The site on Bm14685, isoform b, from Onchocercidae, is largely a spread of nonpolar side chains presented by several helices, with histidines, tyrosines and charged residues among them. A binder has to cover that greasy surface without crowding it or burying a polar group that has no partner. Here the binder is a 90-residue minibinder, and every structure and binding outcome comes from computational prediction, with nothing measured in an assay.

Target sequence (possibly one domain of the protein): MQAEINGRMFFVNDGLDGLKALYTFVSYFDPFDASLKCVLHAFENDLKAREVEHTLKCNIFFKLIQLACDPSQSMEVVLEPDCTALHPMDYHLCWHLWFILRILRFEHPSESVEHVLHIRYAEQLCQMQLYHLAAIVLMHISDLQSRSDSLIELCDRIADKADEETYMKLSTMALLPDSVIARSRYMRAKLEGNEVKMCLYALQGGMLDEAHSVFFEKVAPDMIISGGE

Starting binder: MEEDFFDEFIEIGEELAEELEELFDIVRKYANKGDDEPFSKDSFKEIFENLEKIKDALQELDKLWRDFPDNDDDPEVFFVKFFDDDDDDR

Backbone model:
Amino acid sequence: MQAEINGRMFFVNDGLDGLKALYTFVSYFDPFDASLKCVLHAFENDLKAREVEHTLKCNIFFKLIQLACDPSQSMEVVLEPDCTALHPMDYHLCWHLWFILRILRFEHPSESVEHVLHIRYAEQLCQMQLYHLAAIVLMHISDLQSRSDSLIELCDRIADKADEETYMKLSTMALLPDSVIARSRYMRAKLEGNEVKMCLYALQGGMLDEAHSVFFEKVAPDMIISGGE
Amino acid sequence: MEEDFFDEFIEIGEELAEELEELFDIVRKYANKGDDEPFSKDSFKEIFENLEKIKDALQELDKLWRDFPDNDDDPEVFFVKFFDDDDDDR
């Protein structure tokens, strides 16, 4: 109930309060012979022995300390949306944290975790009609085939919604190839029934069989009847 | 207002990155005995103070995101400008 009213306050406030026990626990260690790594290990073991280890399960601040102690550890431990997000399906903080940690040269998460993160955040951005930001996010997919497929699917999906400003932003801010954008414009022209634009955009998109078919079945006959265009 | 909104996005995002980098430097200093300064209660207090700054930055970033004023205001300024100076692979 309280978490549902303001989920942001729930995860962040509880995280630091949960670490107060660690601060108290540190008081029992001899600082001359204890490293932080050893103290964290002892603390986890103490919580496990008392069967309250779950109190750290979604504590992002504790996980950030652990990640910093062992940079060979994958950053994926801090990228769970339940630990960073106000709502289970809110990936904006997770994605931005991923980006910052990558710049700081932490070990990448598994490819599947990284892929799901990009897909889910891009879906959120599409629901907010921020299609150029969704494309920028999808450009971070590491597998070339998966990245290309996802960008093409985005362009196809927005064909009935995109305006010229959207296409300009996709070209200039997301740096999508003109041929990918032309495929989206072709799909929009097809939905509009505009055969001349279909032909032009198919040519720009390298869709030569489609351009040839549209020209000879629709455009050329109309040019003969109407005197050409 | 729109300019102030995007400037706040950039400032908070940069602050978050700086506080994370500082946290990691502090923690690495204490992570292993013998190569760094000895760990103490004051050292852990330093970590907690830094984590409180990270909490504040995360809360402000989330608030700005939720308070997004309209369709014409978006976080693209944060996304582009935040990485503009350091970014050859973006």

Mutations always refer to the binder. Each trial is compared with the parent, the best design up to that point.

## Trial 1: positions 41, 58 and 62

p.Lys41Ser/p.Leu58Met/p.Asp62Ser ranks level with the parent, which stays. All three positions lie in binder helix 2. Met58 settles against target Phe61, Leu93 and Leu97, where leucine made only glancing contact. The serines give up Lys41's packing against target Tyr23 and Ser27, and Asp62's salt bridge to target Arg8 and hydrogen bond to His92. Gains and losses may cancel as the binder repositions.

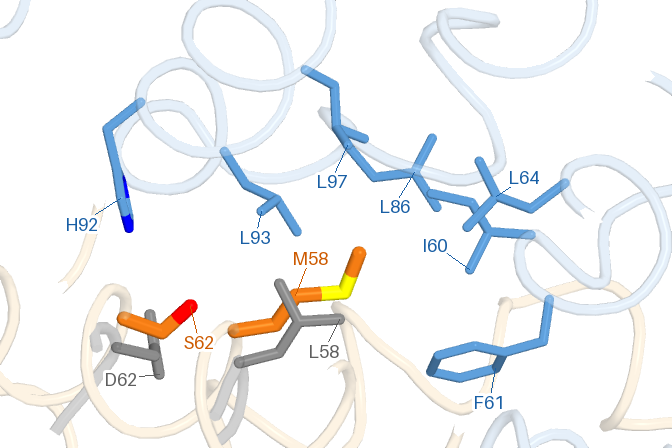
p.Asp62Ser and p.Leu58Met near target Phe61, His92, Leu93 and Leu97, with old side chains gray, new ones orange and target residues blue. Here and below, any dashes link polar atoms that lie close in one sampled model; some don't hold up in repeat predictions, and the text doesn't count them.

## Trial 2: position 33

p.Lys33Met is predicted to be neutral and is not kept. The loop lysine formed a salt bridge with target Asp33 and a hydrogen bond to the Phe32 backbone; methionine makes no lasting contact. The binder moves, losing backbone hydrogen bonds to target Leu36 and Lys37 but gaining one to Ala34. The salt bridge appears dispensable.

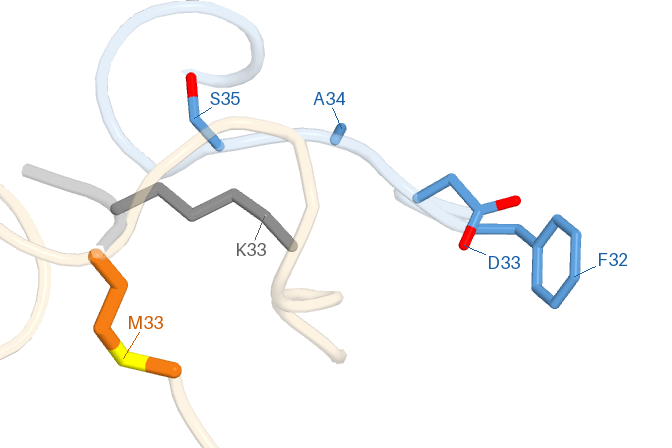
p.Lys33Met beside target Phe32, Asp33, Ala34 and Ser35.

## Trial 3: positions 39 and 52

With p.Phe39Trp/p.Glu52Val the ranking is unchanged, and so is the parent. In the binder loop, Trp39 keeps phenylalanine's contacts with target Val26, Leu36 and Val39, extends to Phe29, Pro31 and Ser35, and hydrogen-bonds to the Ala34 backbone. The shorter Val52 largely withdraws from target Leu16. The larger ring evidently fits, but the pair brings no net gain.

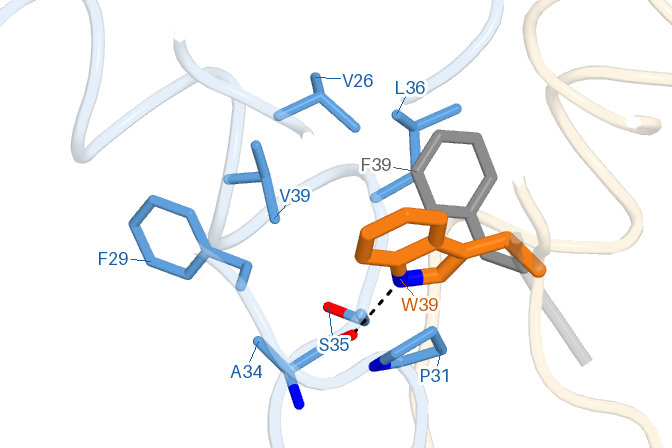
p.Phe39Trp among target Val26, Phe29, Pro31, Ala34 and Leu36.

## Trial 4: positions 41 and 90

p.Lys41Arg/p.Arg90Lys ranks neither higher nor lower and is set aside. Both swaps preserve charge. Arg41 lies against target Tyr23 and Ser27 as lysine did, adding a hydrogen bond to Ser27, while the binder's last residue merely brushes the target in either form. Together with trial 1, this suggests that position 41 is tolerant.

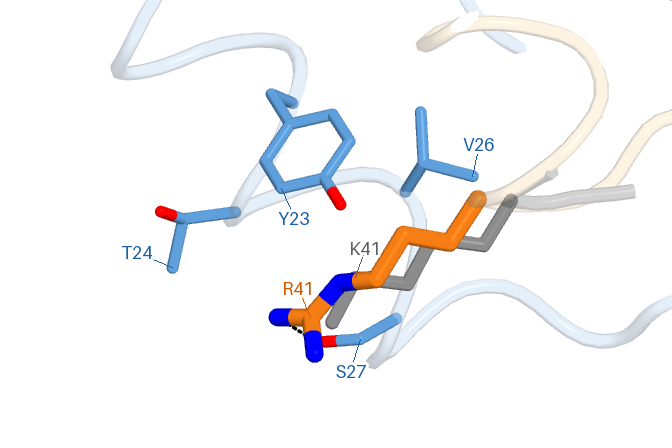
p.Lys41Arg next to target Tyr23 and Ser27.

## Trial 5: positions 21 and 55

Predicted binding is weaker for p.Glu21Val/p.Lys55Trp, so the parent stands. Val21 in helix 1 retains glutamate's contact with target Leu104. Trp55 still meets target Phe61 but trades Val12 and Leu16 for Gly15 and Leu86. A rigid ring may suit this spot less than lysine's flexible chain, although the two mutations are not tested apart.

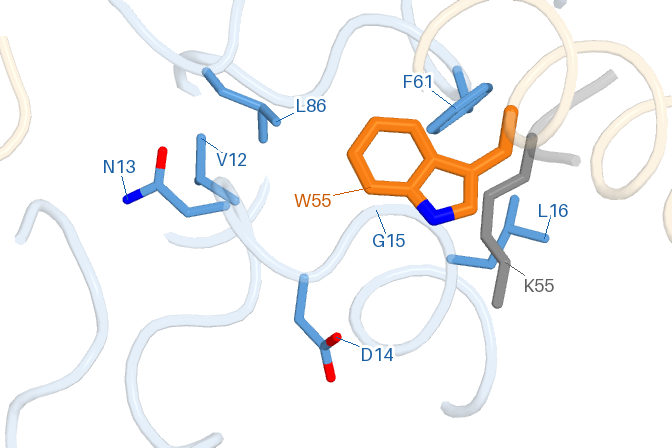
p.Lys55Trp with target Val12, Gly15, Leu16, Phe61 and Leu86.

## Trial 6: positions 54 and 76

p.Ile54Arg/p.Glu76Thr ranks far lower and is discarded. The binder cannot be placed reliably, so only the old contacts offer clues. Ile54 grazed target Phe61, and arginine there could bring a charge into nonpolar surroundings. Glu76, in helix 3, hydrogen-bonded to target His132 and touched Leu133, which the shorter threonine might not reach. Either change could be responsible.

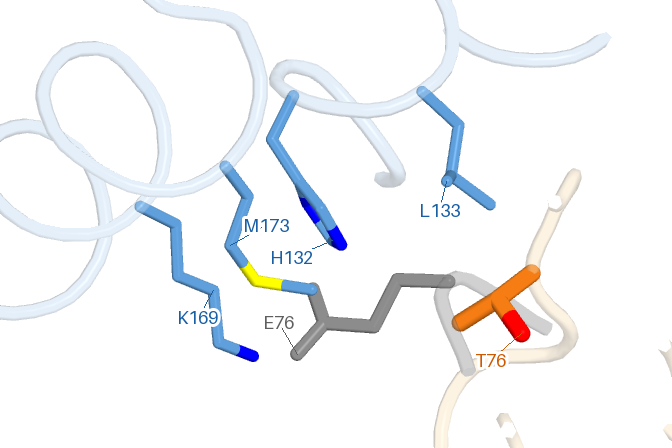
p.Glu76Thr near target His132 and Leu133.

## Trial 7: positions 27, 65 and 76

p.Val27Trp/p.Trp65Leu/p.Glu76Phe is predicted to be strongly deleterious and is dropped. No trustworthy placement emerges. Val27 was enclosed by target Leu36, Ile65, Ala68 and Cys69, a space that may be too small for tryptophan. Leu65 removes the ring that rested against target His92 and Leu125, and Phe76 cannot hydrogen-bond to His132 as glutamate did. The blame cannot be divided among them.

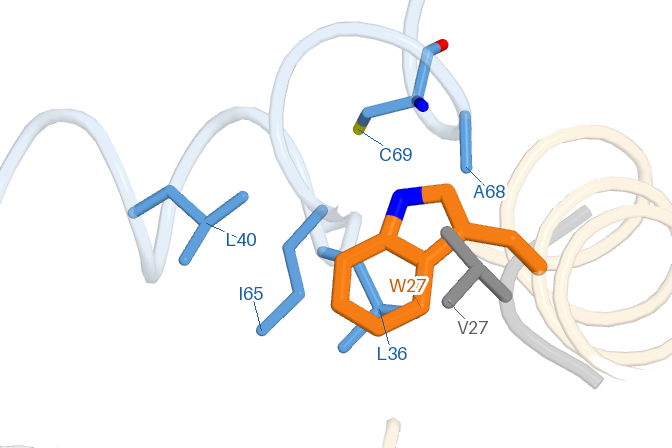
p.Val27Trp amid target Leu36, Ile65, Ala68 and Cys69.

## Trial 8: position 90

The ranking holds steady with p.Arg90Asn, leaving the parent in place. The terminal arginine only skimmed target Arg102, and asparagine finds no consistent partner. As with lysine in trial 4, the identity of this residue seems to matter little.

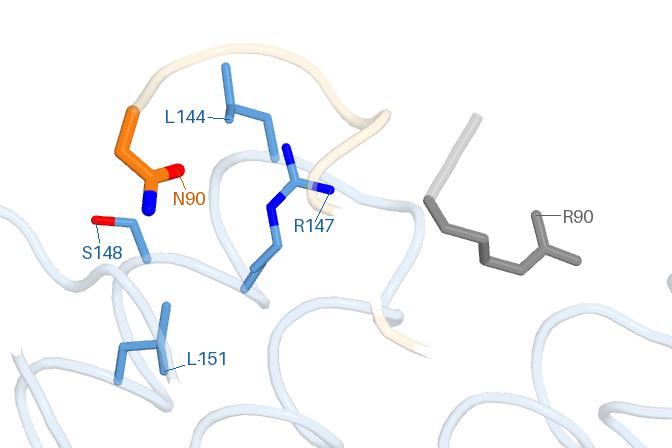
p.Arg90Asn, with the old binder overlaid on the new pose and target Leu144, Arg147, Ser148 and Leu151 drawn.

## Trial 9: position 65

p.Trp65Tyr ranks higher and becomes the parent. In helix 2, tyrosine keeps tryptophan's contact with target His92, exchanges Leu125 for Met128 and hydrogen-bonds to Gln124. A smaller ring with a hydroxyl plausibly suits this partly polar patch.

The binder also reseats itself. Its helix 1 gains contacts, with Glu2 forming a salt bridge to target Lys169 and Phe6 meeting target Leu133, while Glu76 loses its hydrogen bond to target His132. The mutation is isolated, but its benefit may come partly from this rearrangement.

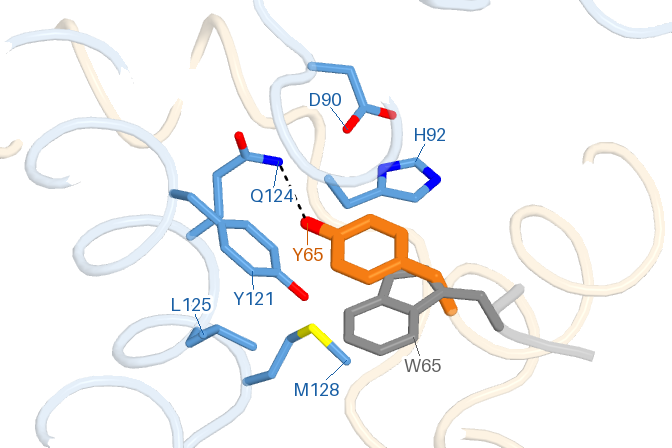
p.Trp65Tyr with target His92, Gln124, Leu125 and Met128.

## Trial 10: positions 40 and 58

Predicted binding is stronger with p.Ser40Asn/p.Leu58Phe, and both mutations carry forward. Asn40 rests against target Pro31, which the loop serine only brushed. Phe58 reaches target Val12, Phe61 and Leu93, where leucine scarcely met Leu93. Binder Tyr65 moves its hydrogen bond to target Tyr121. The ring may fill a hydrophobic gap, but the credit is shared, and the added contacts of Met58 in trial 1 came with no overall gain.

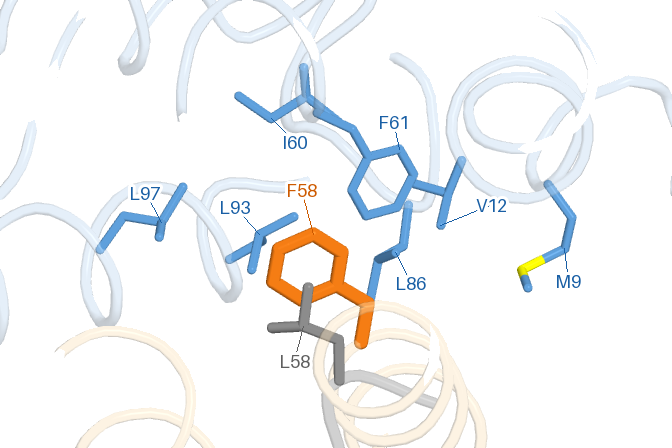
p.Leu58Phe among target Val12, Ile60, Phe61 and Leu93.

## Trial 11: positions 55 and 89

p.Lys55Ile/p.Asp89Asn ranks worse and is not adopted. Position 89 has no regular target contact before or after. Ile55 keeps target Phe61 but loses Leu16, and as the binder moves, its Leu51 loses that contact too. Trp55 also let go of target Leu16, which suggests that lysine's long, unbranched chain is useful for spanning both residues.

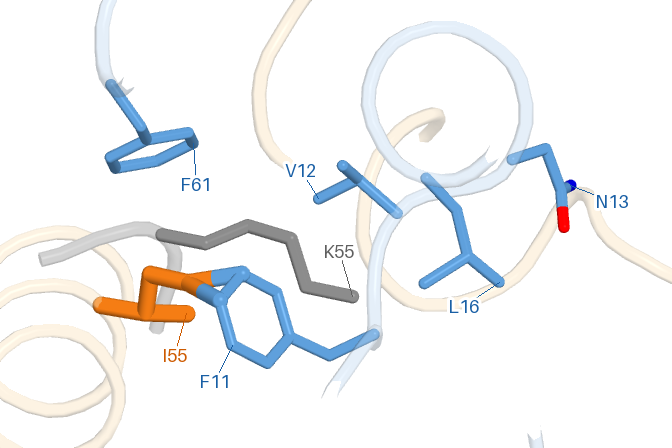
p.Lys55Ile beside target Leu16 and Phe61.

## Trial 12: positions 31 and 66

The pair p.Ala31Gly/p.Arg66Pro is predicted to be deleterious, and the parent is retained. Ala31, in helix 1, touched target Cys69 and made backbone hydrogen bonds to Ser35 and Lys37; glycine keeps only faint contact with Ser35 and Leu36. Pro66 removes a positive charge near target Arg8 and meets Met128. Glycine and proline both tend to destabilize helices, so either could underlie the altered placement and lower rank.

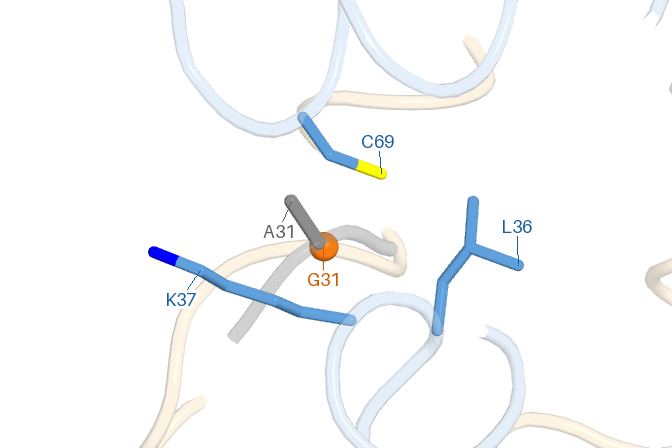
p.Ala31Gly near target Leu36, Lys37 and Cys69.

## Trial 13: positions 27 and 62

p.Val27Ile/p.Asp62Met ranks lower, so neither mutation is kept. Ile27 touches the same target residues as valine: Leu36, Ile65, Ala68 and Cys69. Met62 removes a negative charge near target Asp90 but loses aspartate's contacts with Met9 and Leu86. Crowding at position 27 would be consistent with trial 7, and Ser62 was tolerated in trial 1, but the contacts do not settle the cause.

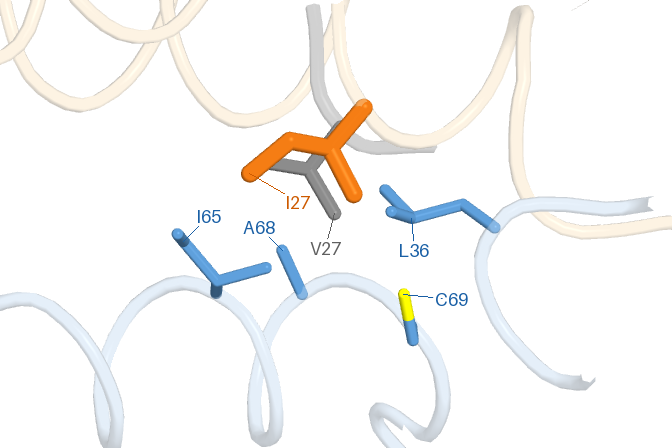
p.Val27Ile surrounded by target Leu36, Ile65, Ala68 and Cys69.

## Trial 14: positions 79 and 87

p.Phe79His/p.Asp87Lys is predicted to be beneficial and gives the new parent. Both positions are in helix 3, and neither makes persistent target contact in the parent or the variant. The mutations replace a hydrophobic ring with a polar one and reverse a charge in a very acidic tail. The contacts do not explain the gain.

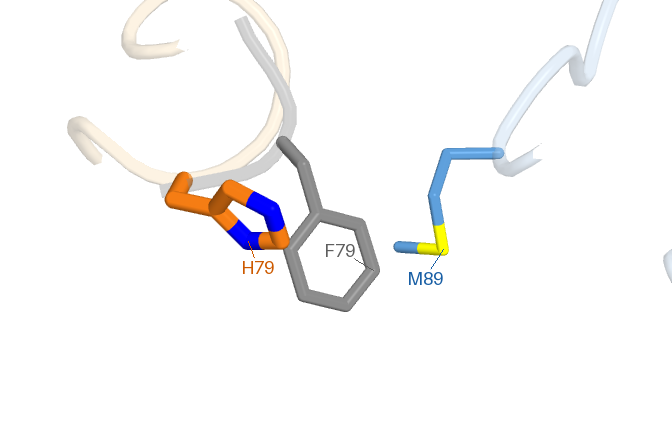
p.Phe79His, with the old binder superimposed on the new pose and target Met89 drawn.

## Trial 15: positions 31, 44 and 54

p.Ala31Trp/p.Phe44Met/p.Ile54Val ranks better, and all three pass into the parent. Trp31 retains alanine's contact with target Cys69 and its backbone hydrogen bond to Lys37, while spreading over Leu36, Lys37 and Leu40. In helix 2, Met44 adds target Val26 to phenylalanine's partners, Leu22 and Tyr23. Val54, like isoleucine, has only slight contact with the target. Extra buried surface at position 31 is a plausible contributor, in keeping with the glycine result, but no variant isolates it.

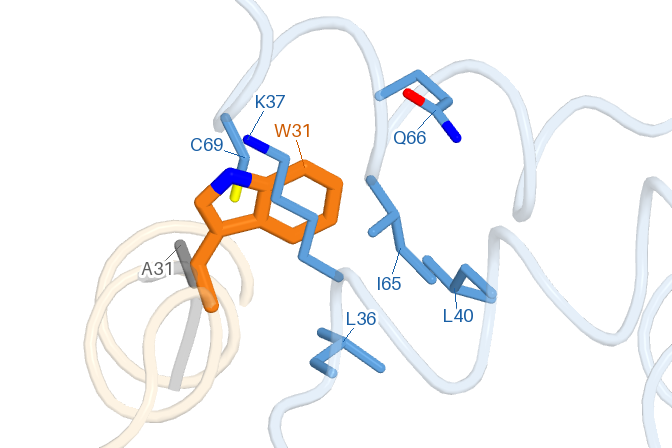
p.Ala31Trp against target Leu36, Lys37, Leu40 and Cys69.

## Trial 16: position 83

Predicted binding is essentially unchanged by p.Phe83Met, which is not carried forward. Neither side chain engages the target consistently. Although Phe83 touched target Phe99 in the starting design, this part of helix 3 now appears to contribute little directly.

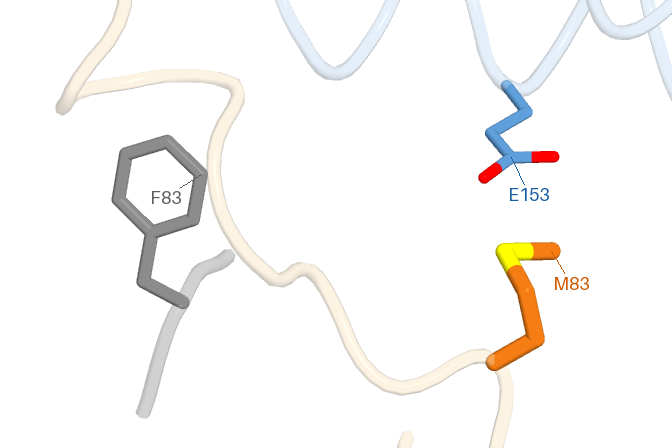
p.Phe83Met, with the old binder aligned to the new pose and target Glu153 drawn.

## Trial 17: positions 2 and 20

p.Glu2Lys/p.Leu20Arg ranks much worse and is rejected. Its placement is too uncertain for contacts to be read. Glu2 paired with target Lys169, though it also lay near Glu165, and reversing its charge would remove that salt bridge. Leu20 sat against target Leu64 and Ile100, where arginine would probably bury an unpaired charge. Either or both could disrupt the seating of helix 1.

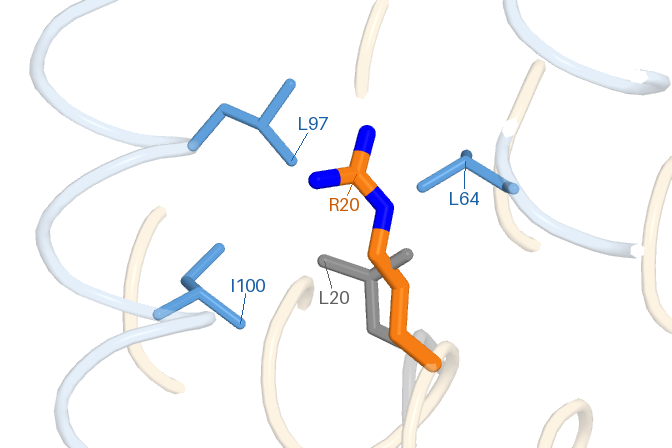
p.Leu20Arg near target Leu64, Leu97 and Ile100.

## Design and interface

The best design is the parent from trial 15, carrying p.Ala31Trp/p.Ser40Asn/p.Phe44Met/p.Ile54Val/p.Leu58Phe/p.Trp65Tyr/p.Phe79His/p.Asp87Lys. It ranks far higher than the start, and its interface is predicted with confidence.

Final binder: MEEDFFDEFIEIGEELAEELEELFDIVRKYWNKGDDEPFNKDSMKEIFENLEKVKDAFQELDKLYRDFPDNDDDPEVFHVKFFDDDKDDR

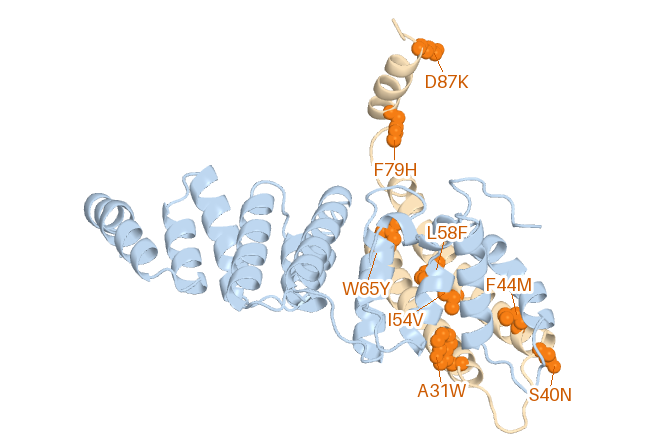
The final complex, with the target pale blue, the binder pale orange and side chains that differ from the start as orange spheres.

The predictions favor a broad hydrophobic face formed by binder helices 1 and 2 and the loop between them. In helix 1, Phe5 and Phe6 cover target Leu133, while Leu20 and Phe24 meet the patch around target Leu64, Ile100 and Leu104. Binder Phe39, Met44, Phe48 and Leu51 line the target surface from Leu16 to Val39. Much of this is read from the modelled structure and not tested by single mutations.

The favored side chains are a compact valine at binder position 27, large aromatics at 31 and 58, and a long, flexible lysine at 55. Tyrosine at 65, offering both a ring and a hydroxyl to the region around target His92 and Tyr121, is the only gain traced to one mutation. Binder positions 33, 41, 83 and 90 appear tolerant.

The predictions argue against arginine at the nonpolar positions 20 and 54, extra bulk at 27, glycine at 31, proline at 66 and charge reversal at 2. Each of these cautions is an inference from mutations tested in combination.